The target is a bifunctional NMN adenylyltransferase/Nudix hydrolase from Bacteroidota, possibly just one domain of it.

Target sequence: MTYSYKYPRPAVTVDIMLFTNETDPKVLLIERKNPPFQGNWAFPGGFIEPDETLEDAAKRELKEETGMMIHNLEQFKTYSEPNRDPRGRTISTVFYAKITPDLASRVSAGDDAAKADWFLLEKLPDLAFDHQKIINEAKINKIFK

Starting minibinder: SKILKILTKIMYKSYKRFMELKEAVEEEVPDKEKAEEIKKEINKVSNKVFKRFYKIRDLVKAEEERKASQ

A model of the two together, with the target as the first chain:
Amino acid sequence: MTYSYKYPRPAVTVDIMLFTNETDPKVLLIERKNPPFQGNWAFPGGFIEPDETLEDAAKRELKEETGMMIHNLEQFKTYSEPNRDPRGRTISTVFYAKITPDLASRVSAGDDAAKADWFLLEKLPDLAFDHQKIINEAKINKIFK
Amino acid sequence: SKILKILTKIMYKSYKRFMELKEAVEEEVPDKEKAEEIKKEINKVSNKVFKRFYKIRDLVKAEEERKASQ
Repeated sequence: MTYSYKYPRPAVTVDIMLFTNETDPKVLLIERKNPPFQGNWAFPGGFIEPDETLEDAAKRELKEETGMMIHNLEQFKTYSEPNRDPRGRTISTVFYAKITPDLASRVSAGDDAAKADWFLLEKLPDLAFDHQKIINEAKINKIFK
Repeated sequence: SKILKILTKIMYKSYKRFMELKEAVEEEVPDKEKAEEIKKEINKVSNKVFKRFYKIRDLVKAEEERKASQ
């Protein structure tokens, strides 16, 4: 279904940085199956639906893409550079949480075939969009160990 | 800035053209294994192109900040 608006509107997405709470932390990433950046890795996330808050969307997207139910997602920062997404004008609010390694070991791909995996923050794969910049800013702001 | 506005427009058009190219491959290459191989190469090229657009953006922004500090 498509929508038409009287005025141009940016798309709004959410992204989730899920970290393990351990000495050498890991972050959860999803391998992108569609362009742009097909084959690169990205945070779990997606477009908001019209009747959701950003927080609701973050919980839904995380559950849909990874099977994880996380109740303590916190908002980190909103990224709004006009050219951050080759598809078009996209604003993303990034959420984060820390989980125990035991809980992290229970990750599944939810209802779709998306590949989810944990990566050491010291050995990240090629990341889509501005996601490497976002992790770098998260480190500077000490939201993970 | 005018440079960043033009860059953004080029990036959006490039995305559309890569999608069109992949659709044409799907339509015109009947061997599915060959079509997938070609689309995989298109993905690699497009990923690099978008990263280069980010590099150009970053260079332009750095120069704009340098000039603003003069």

All structures and binding outcomes here are computed predictions, not measurements.

The first candidate changes binder tyrosine 15 to methionine, methionine 19 to isoleucine and asparagine 43 to leucine. Tyr15 lies against the target's Pro35, Pro36, Pro86 and Arg87, Met19 touches Pro35, and Asn43 hydrogen-bonds to Gln38. Here's what these mutations do in the prediction: they lower affinity sharply. No reliable binding geometry emerges, so the blame can't be divided, and the starting design remains the template.

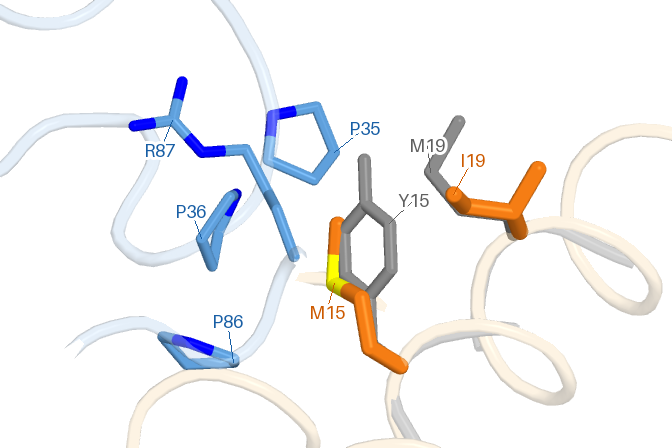
Tyrosine 15 to methionine and methionine 19 to isoleucine near target Pro35, Pro36, Pro86 and Arg87, with old side chains gray, new ones orange and target residues blue. Only one of the repeated predictions is pictured each time, with dashes for its possible hydrogen bonds; the text goes by what most predictions agree on, which may be fewer bonds.

Next is phenylalanine 50 to tyrosine, in the binder's second helix, where the ring sits against target Pro36, Phe37 and Pro86. This variant is expected to gain affinity, and it becomes the template. Tyr50 touches the same residues, so the contacts don't explain what the hydroxyl adds.

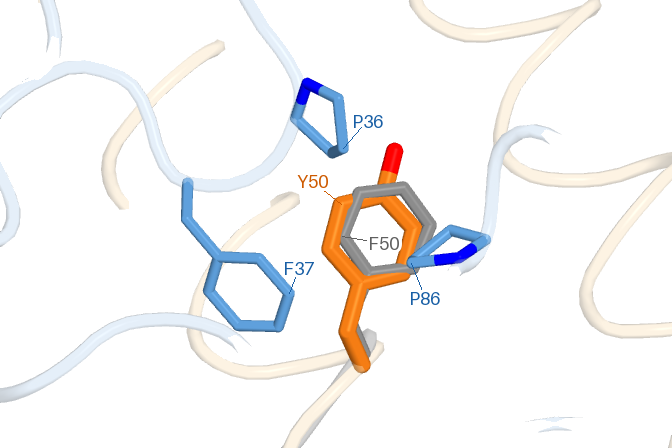
Phenylalanine 50 to tyrosine beside target Pro36, Phe37 and Pro86.

Now take arginine 17 to methionine with arginine 57 to tyrosine. Arg17 has no lasting target contact, while Arg57 touches and hydrogen-bonds to target Asn83. The pair is predicted to be affinity-enhancing, and both mutations join the template. Tyr57 rests on Asn83 and hydrogen-bonds to target Glu81, and binder Asp58 gains a salt bridge to target Lys133. Met17 makes no steady contact, so Tyr57 is the likelier contributor, though it isn't tested alone.

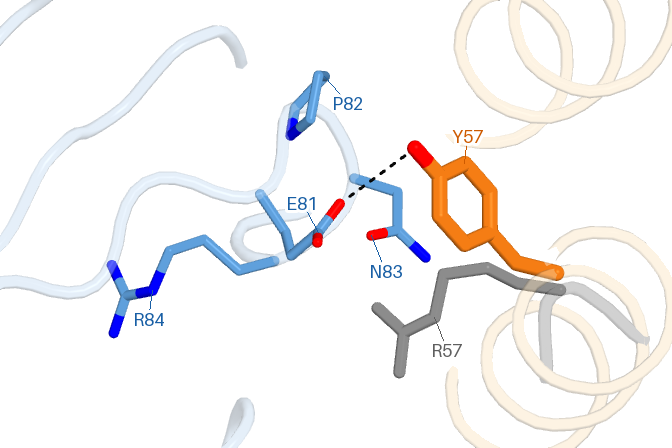
Arginine 57 to tyrosine near target Glu81, Pro82, Asn83 and Arg84.

Another candidate combines methionine 11 to isoleucine, tyrosine 54 to methionine and tyrosine 57 to glutamate. Met11 touches target Pro86, and Tyr57 bonds to Glu81. Tyr54 contacts the target's Phe37, Asn83, Arg84 and Phe129 and hydrogen-bonds to the Arg84 backbone. By the model's reckoning, this is a much weaker binder than the template. Ile11 adds contact with Asn83, but Met54 keeps only Phe129, and Glu57 puts negative charge beside Glu81. Lost packing and repulsion could both contribute.

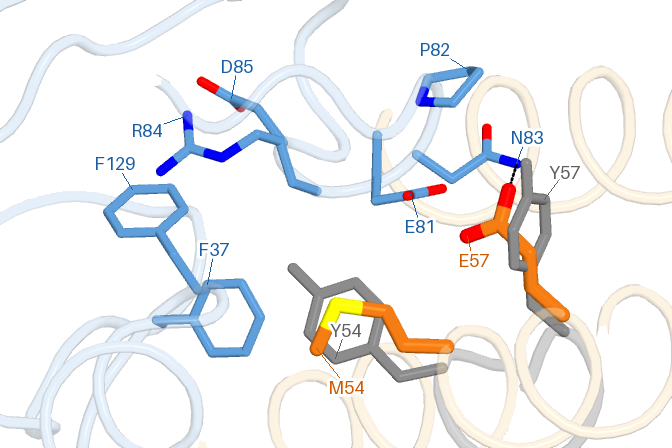
Tyrosine 54 to methionine and tyrosine 57 to glutamate near target Phe37, Glu81, Asn83, Arg84 and Phe129.

Glutamate 27 to lysine reverses a charge at a first-helix position with no regular target contact. Predicted affinity probably stays level, and the template is unchanged. Lys27 doesn't engage the target either, which presumably explains the indifference.

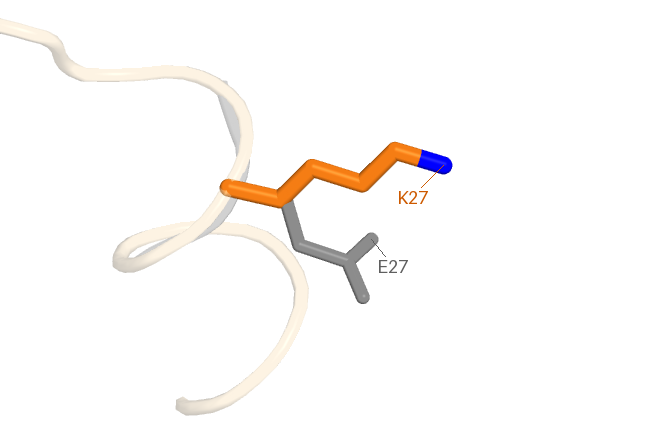
Glutamate 27 to lysine, with no target residue near enough to draw.

Then comes asparagine 47 to aspartate with tyrosine 54 to histidine. Asn47 touches target Phe37 and hydrogen-bonds to the backbone of Phe37 and Gln38, while Tyr54 spans Phe37, Asn83, Arg84 and Phe129. The modelled effect is a steep fall in affinity. Asp47 loses the Gln38 bond, and His54 touches only Asn83, bonding to its backbone. The smaller ring seems unable to bridge the target's loops as tyrosine does, although either mutation could matter.

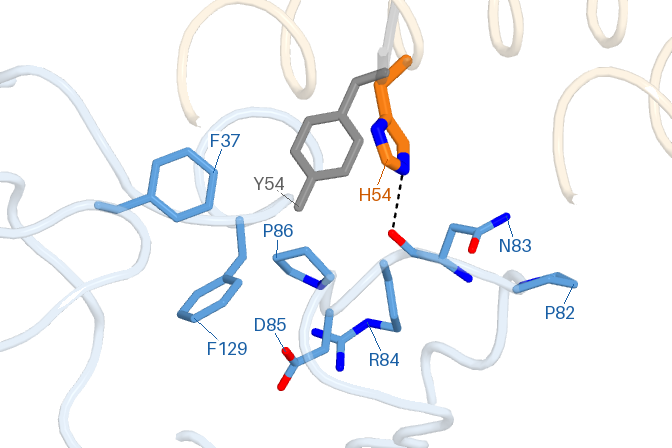
Tyrosine 54 to histidine near target Phe37, Asn83, Arg84 and Phe129.

Serine 69 to asparagine alters a residue near the binder's C-terminus with no persistent target contact. The variant is expected to keep about the template's affinity and isn't adopted. Asn69 also finds no partner, so there is probably little to gain or lose.

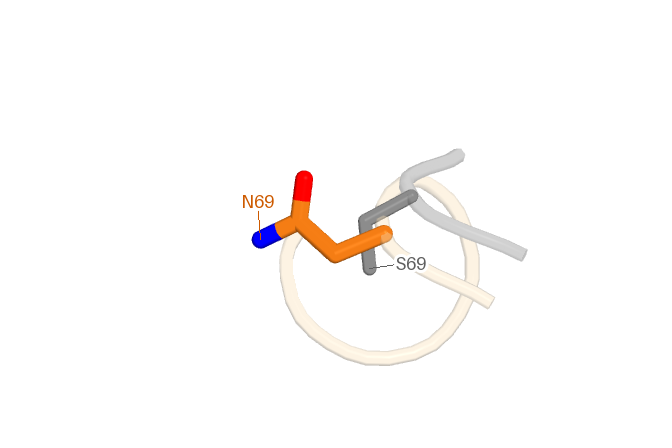
Serine 69 to asparagine, with no target residue close enough to show.

The next candidate pairs tyrosine 15 to leucine with lysine 51 to leucine. Tyr15 covers the target's Pro35, Pro36, Pro86 and Arg87, and Lys51 lies on Phe37 while hydrogen-bonding to the Leu127 backbone. The prediction classes this as affinity-lowering. Leu15 keeps the same neighbours, but Leu51 cannot make the Leu127 bond, and binder Asn43 loses its bond to target Gln38. Those losses, or leucine's poorer fit against proline rings, may outweigh a new bond from binder Asn47 to target Asn40.

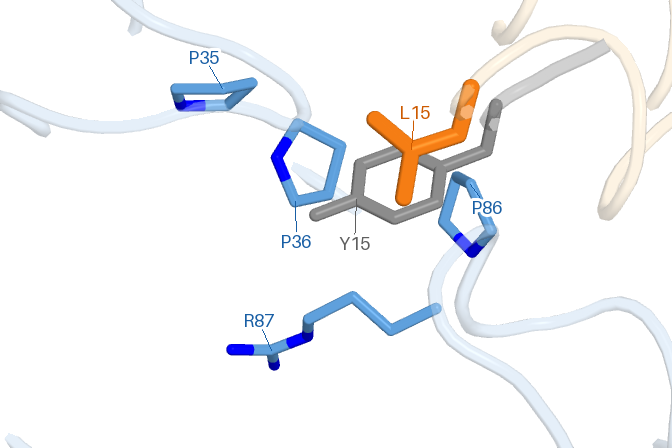
Tyrosine 15 to leucine beside target Pro35, Pro36, Pro86 and Arg87.

Consider tyrosine 15 to phenylalanine with asparagine 47 to aspartate, at the positions facing the target's prolines and its Phe37–Gln38 backbone. The model makes this a weaker binder than the template. Phe15 no longer reaches Pro35, and Asp47 again lacks the Gln38 bond, plausibly because a carboxylate cannot donate hydrogen bonds as an amide can. The two effects aren't separated.

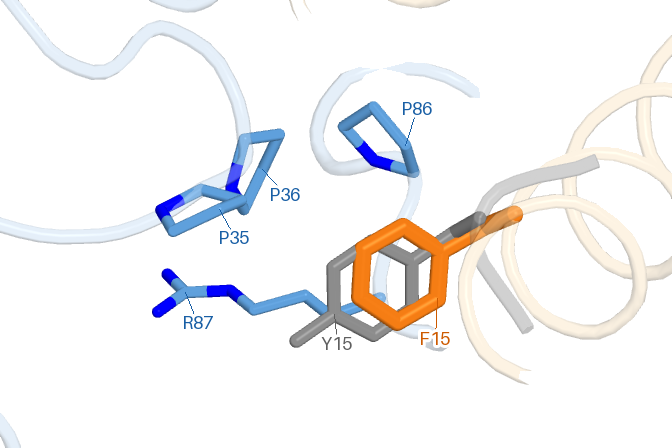
Tyrosine 15 to phenylalanine beside target Pro35, Pro36, Pro86 and Arg87.

Asparagine 47 to serine changes only the residue that bonds to the target backbone at Phe37 and Gln38. Computed affinity sinks far below the template's, and the binder can't be placed with confidence. Serine is polar too, but is probably too short to reproduce the amide's bonds.

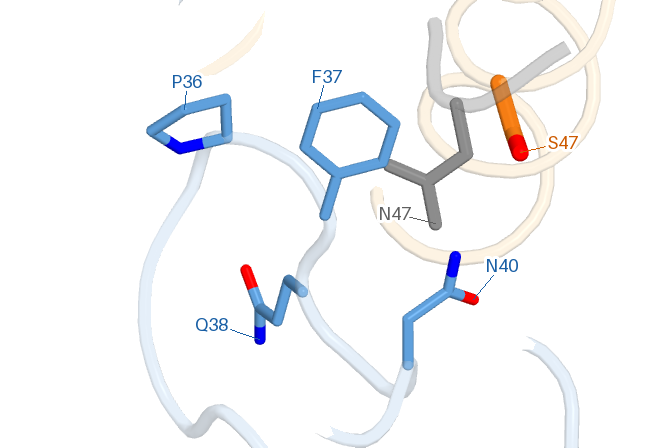
Asparagine 47 to serine, overlaid on the template's pose, near target Pro36, Phe37, Gln38 and Asn40.

Asparagine 47 to phenylalanine puts a ring at that same backbone-bonding position. The predicted result is a large drop in affinity. Phe47 touches target Phe37, Asn40 and Asp126 but forms no hydrogen bonds, and binder Asn43 comes away from target Gln38. Extra bulk apparently can't replace the amide's polar fit.

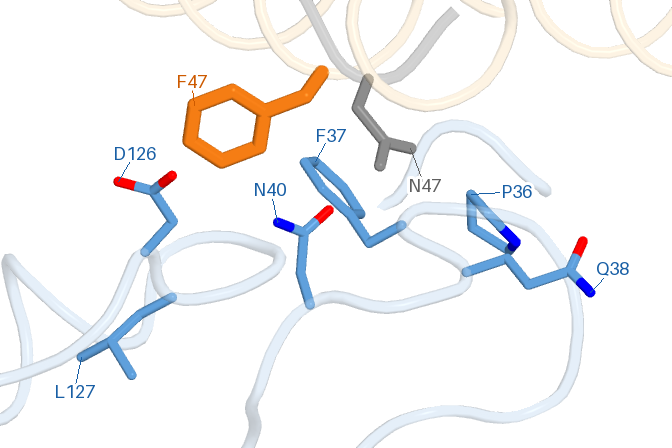
Asparagine 47 to phenylalanine near target Phe37, Gln38, Asn40 and Asp126.

Now tyrosine 12 to glutamate accompanies asparagine 47 to leucine. Tyr12 touches target Gly88 and hydrogen-bonds to the backbone of Pro82 and Arg89, while Asn47 holds the loop around Phe37. This variant is expected to lose a great deal of affinity. It docks differently, with Glu12 at target Pro36 and Phe37, and Leu47 at Pro82 and Asn83. That suggests the original backbone bonds help set the binder's orientation.

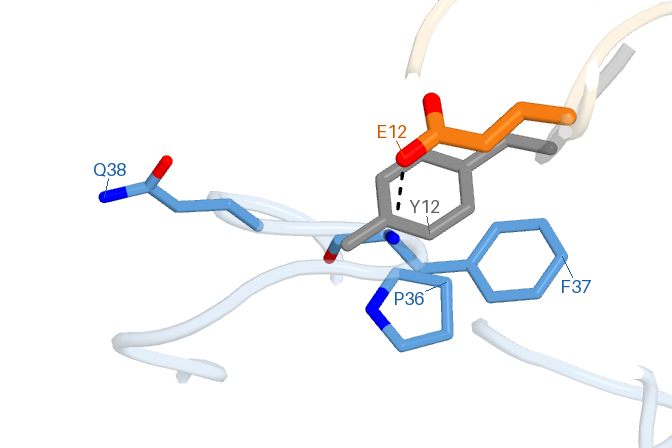
Tyrosine 12 to glutamate near target Pro36, Phe37 and Gln38, with the template overlaid on the candidate's pose.

Another pairing is asparagine 47 to leucine with tyrosine 57 to asparagine. The old residues bond to the target's Phe37–Gln38 backbone and to Glu81, respectively. The combination is computed to be strongly affinity-lowering, with no trustworthy docked arrangement. Leucine is about asparagine's size but has no side-chain hydrogen bonding, a likely problem here, though Asn57 may share the blame.

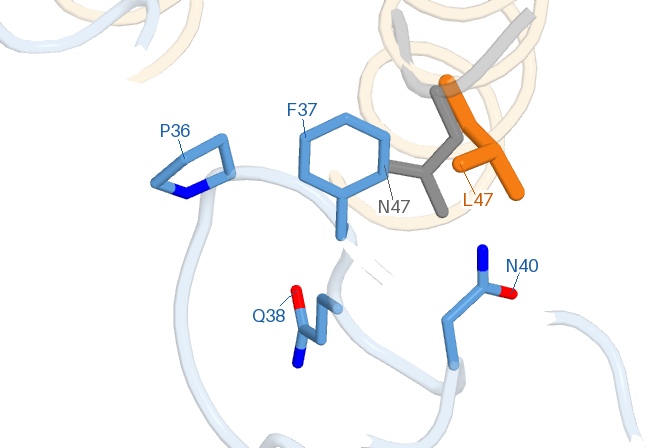
Asparagine 47 to leucine near target Pro36, Phe37, Gln38 and Asn40.

Tyrosine 57 to methionine, on its own, replaces the ring that rests on target Asn83 and bonds to Glu81. By the model's estimate, it binds more weakly than the template. Met57 still touches Asn83 but loses the Glu81 bond, and binder Tyr54 slips off Asn83. Tyrosine's combination of ring and hydroxyl seems to suit this spot.

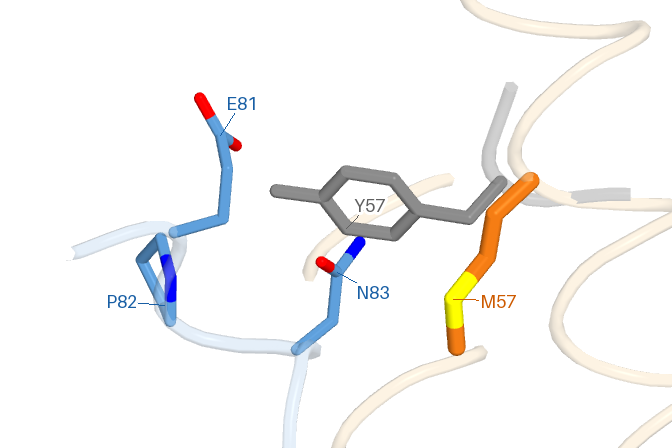
Tyrosine 57 to methionine beside target Glu81, Pro82 and Asn83.

The next candidate carries tyrosine 15 to phenylalanine, asparagine 47 to valine and lysine 51 to glycine. These positions contact the target's proline patch, Phe37–Gln38 backbone and Leu127 backbone, respectively. Predicted affinity falls well below the template's, and no dependable complex forms. Valine and glycine have no side-chain hydrogen bonds to offer and both suit helices poorly, so several causes are plausible.

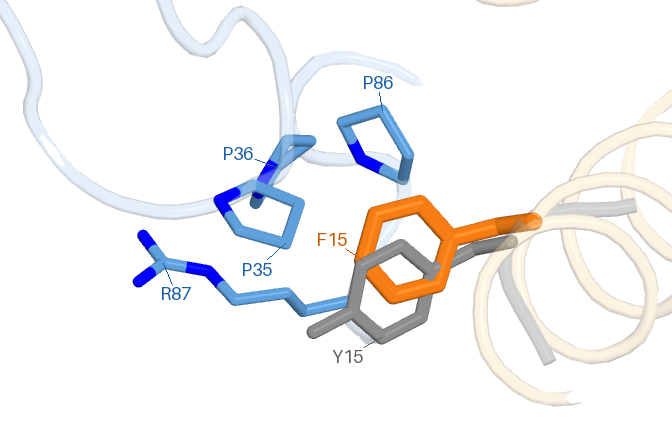
Tyrosine 15 to phenylalanine, overlaid on the template's pose, near target Pro35, Pro36, Pro86 and Arg87.

Tyrosine 12 to valine and tyrosine 54 to valine involve both helices. Tyr12 bonds to the target backbone at Pro82 and Arg89, and Tyr54 at Arg84. In the prediction, this cuts affinity drastically and leaves the binder's position uncertain. Short, nonpolar valine presumably can't supply either tyrosine's reach or bonding.

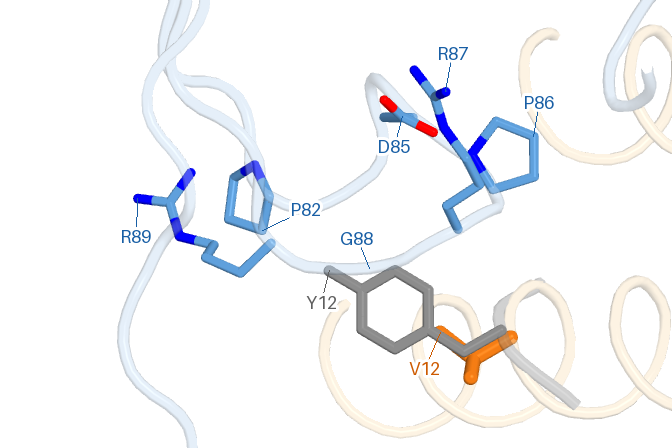
Tyrosine 12 to valine, overlaid on the template's pose, near target Pro82, Gly88 and Arg89.

Then come threonine 8 to asparagine, tyrosine 15 to histidine and lysine 61 to arginine. Thr8 touches target Pro82, Tyr15 covers the proline patch, and Lys61 lies against Glu81 in a salt bridge. The variant is expected to lose affinity heavily. Yet Asn8 adds contact with Asn83, His15 keeps its neighbours and Arg61 keeps the salt bridge. Binder Tyr12 does lose its bond to target Arg89, but the contacts don't readily explain so large a drop.

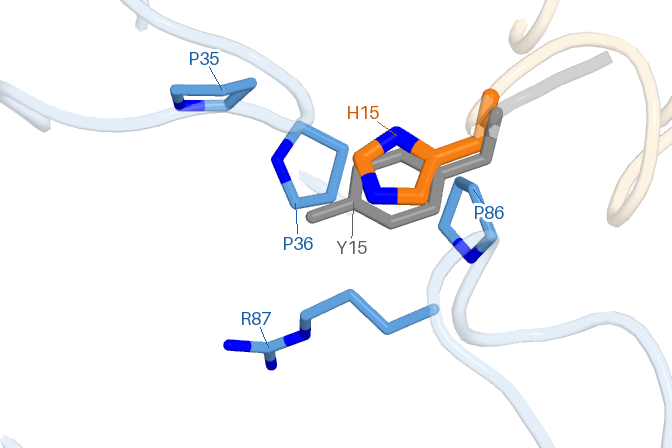
Tyrosine 15 to histidine beside target Pro35, Pro36, Pro86 and Arg87.

Now take lysine 2 to glutamate, lysine 22 to leucine and proline 30 to glutamate. Lys22 only grazes target Pro35 and Gln38, and the other two have no steady target contact. This set is predicted to enhance affinity, and all three mutations enter the template. Leu22 settles against Pro35, which binder Tyr15 no longer touches, and neither glutamate engages the target. Nonpolar packing on proline may help, but so might the binder's more negative charge, and neither is isolated.

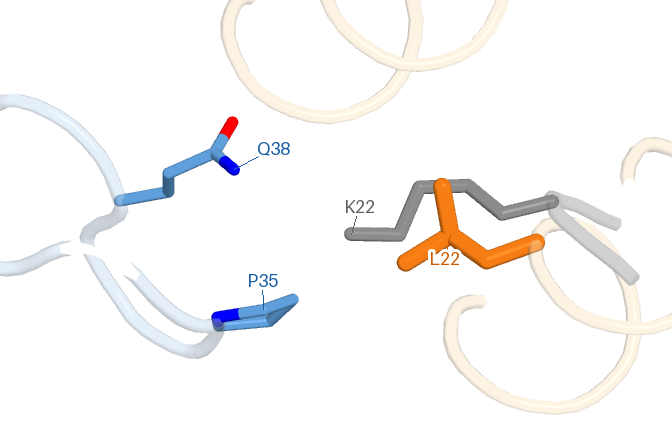
Lysine 22 to leucine beside target Pro35 and Gln38.

That candidate is the best overall, with a confidently modelled interface and much stronger predicted binding than the start. It carries Glu2, Met17, Leu22, Glu30, Tyr50 and Tyr57.

Final sequence: SEILKILTKIMYKSYKMFMELLEAVEEEVEDKEKAEEIKKEINKVSNKVYKRFYKIYDLVKAEEERKASQ

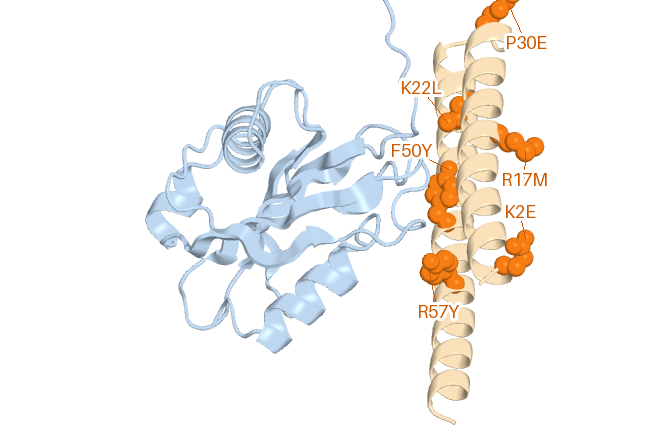
The final complex, with the target pale blue, the binder pale orange and side chains that differ from the start as orange spheres.

For this target, the predictions favor tyrosine rings and backbone hydrogen bonds along two proline-rich loops. Keep binder Tyr12 bonded to target Pro82 and Arg89, Tyr15 and Tyr50 against Pro36 and Pro86, and Tyr54 spanning Phe37, Arg84 and Phe129. The evidence for tyrosine at 12, 15 and 54 comes only from combined mutations. Binder Asn47 is the clearest requirement, since every candidate replacing its amide fares worse.

Around that core, the best design sets nonpolar Met11 against target Pro86, and Met19 and Leu22 against Pro35. Binder Asn43 bonds to target Gln38, Lys51 to the Leu127 backbone, Tyr57 and Lys61 to Glu81, and Asp58 to Lys133. The predictions argue against shrinking the interface tyrosines, trading backbone bonds for hydrophobic bulk, and probably placing an acid beside target Glu81. The mutations tried at binder positions 27 and 69 make little difference.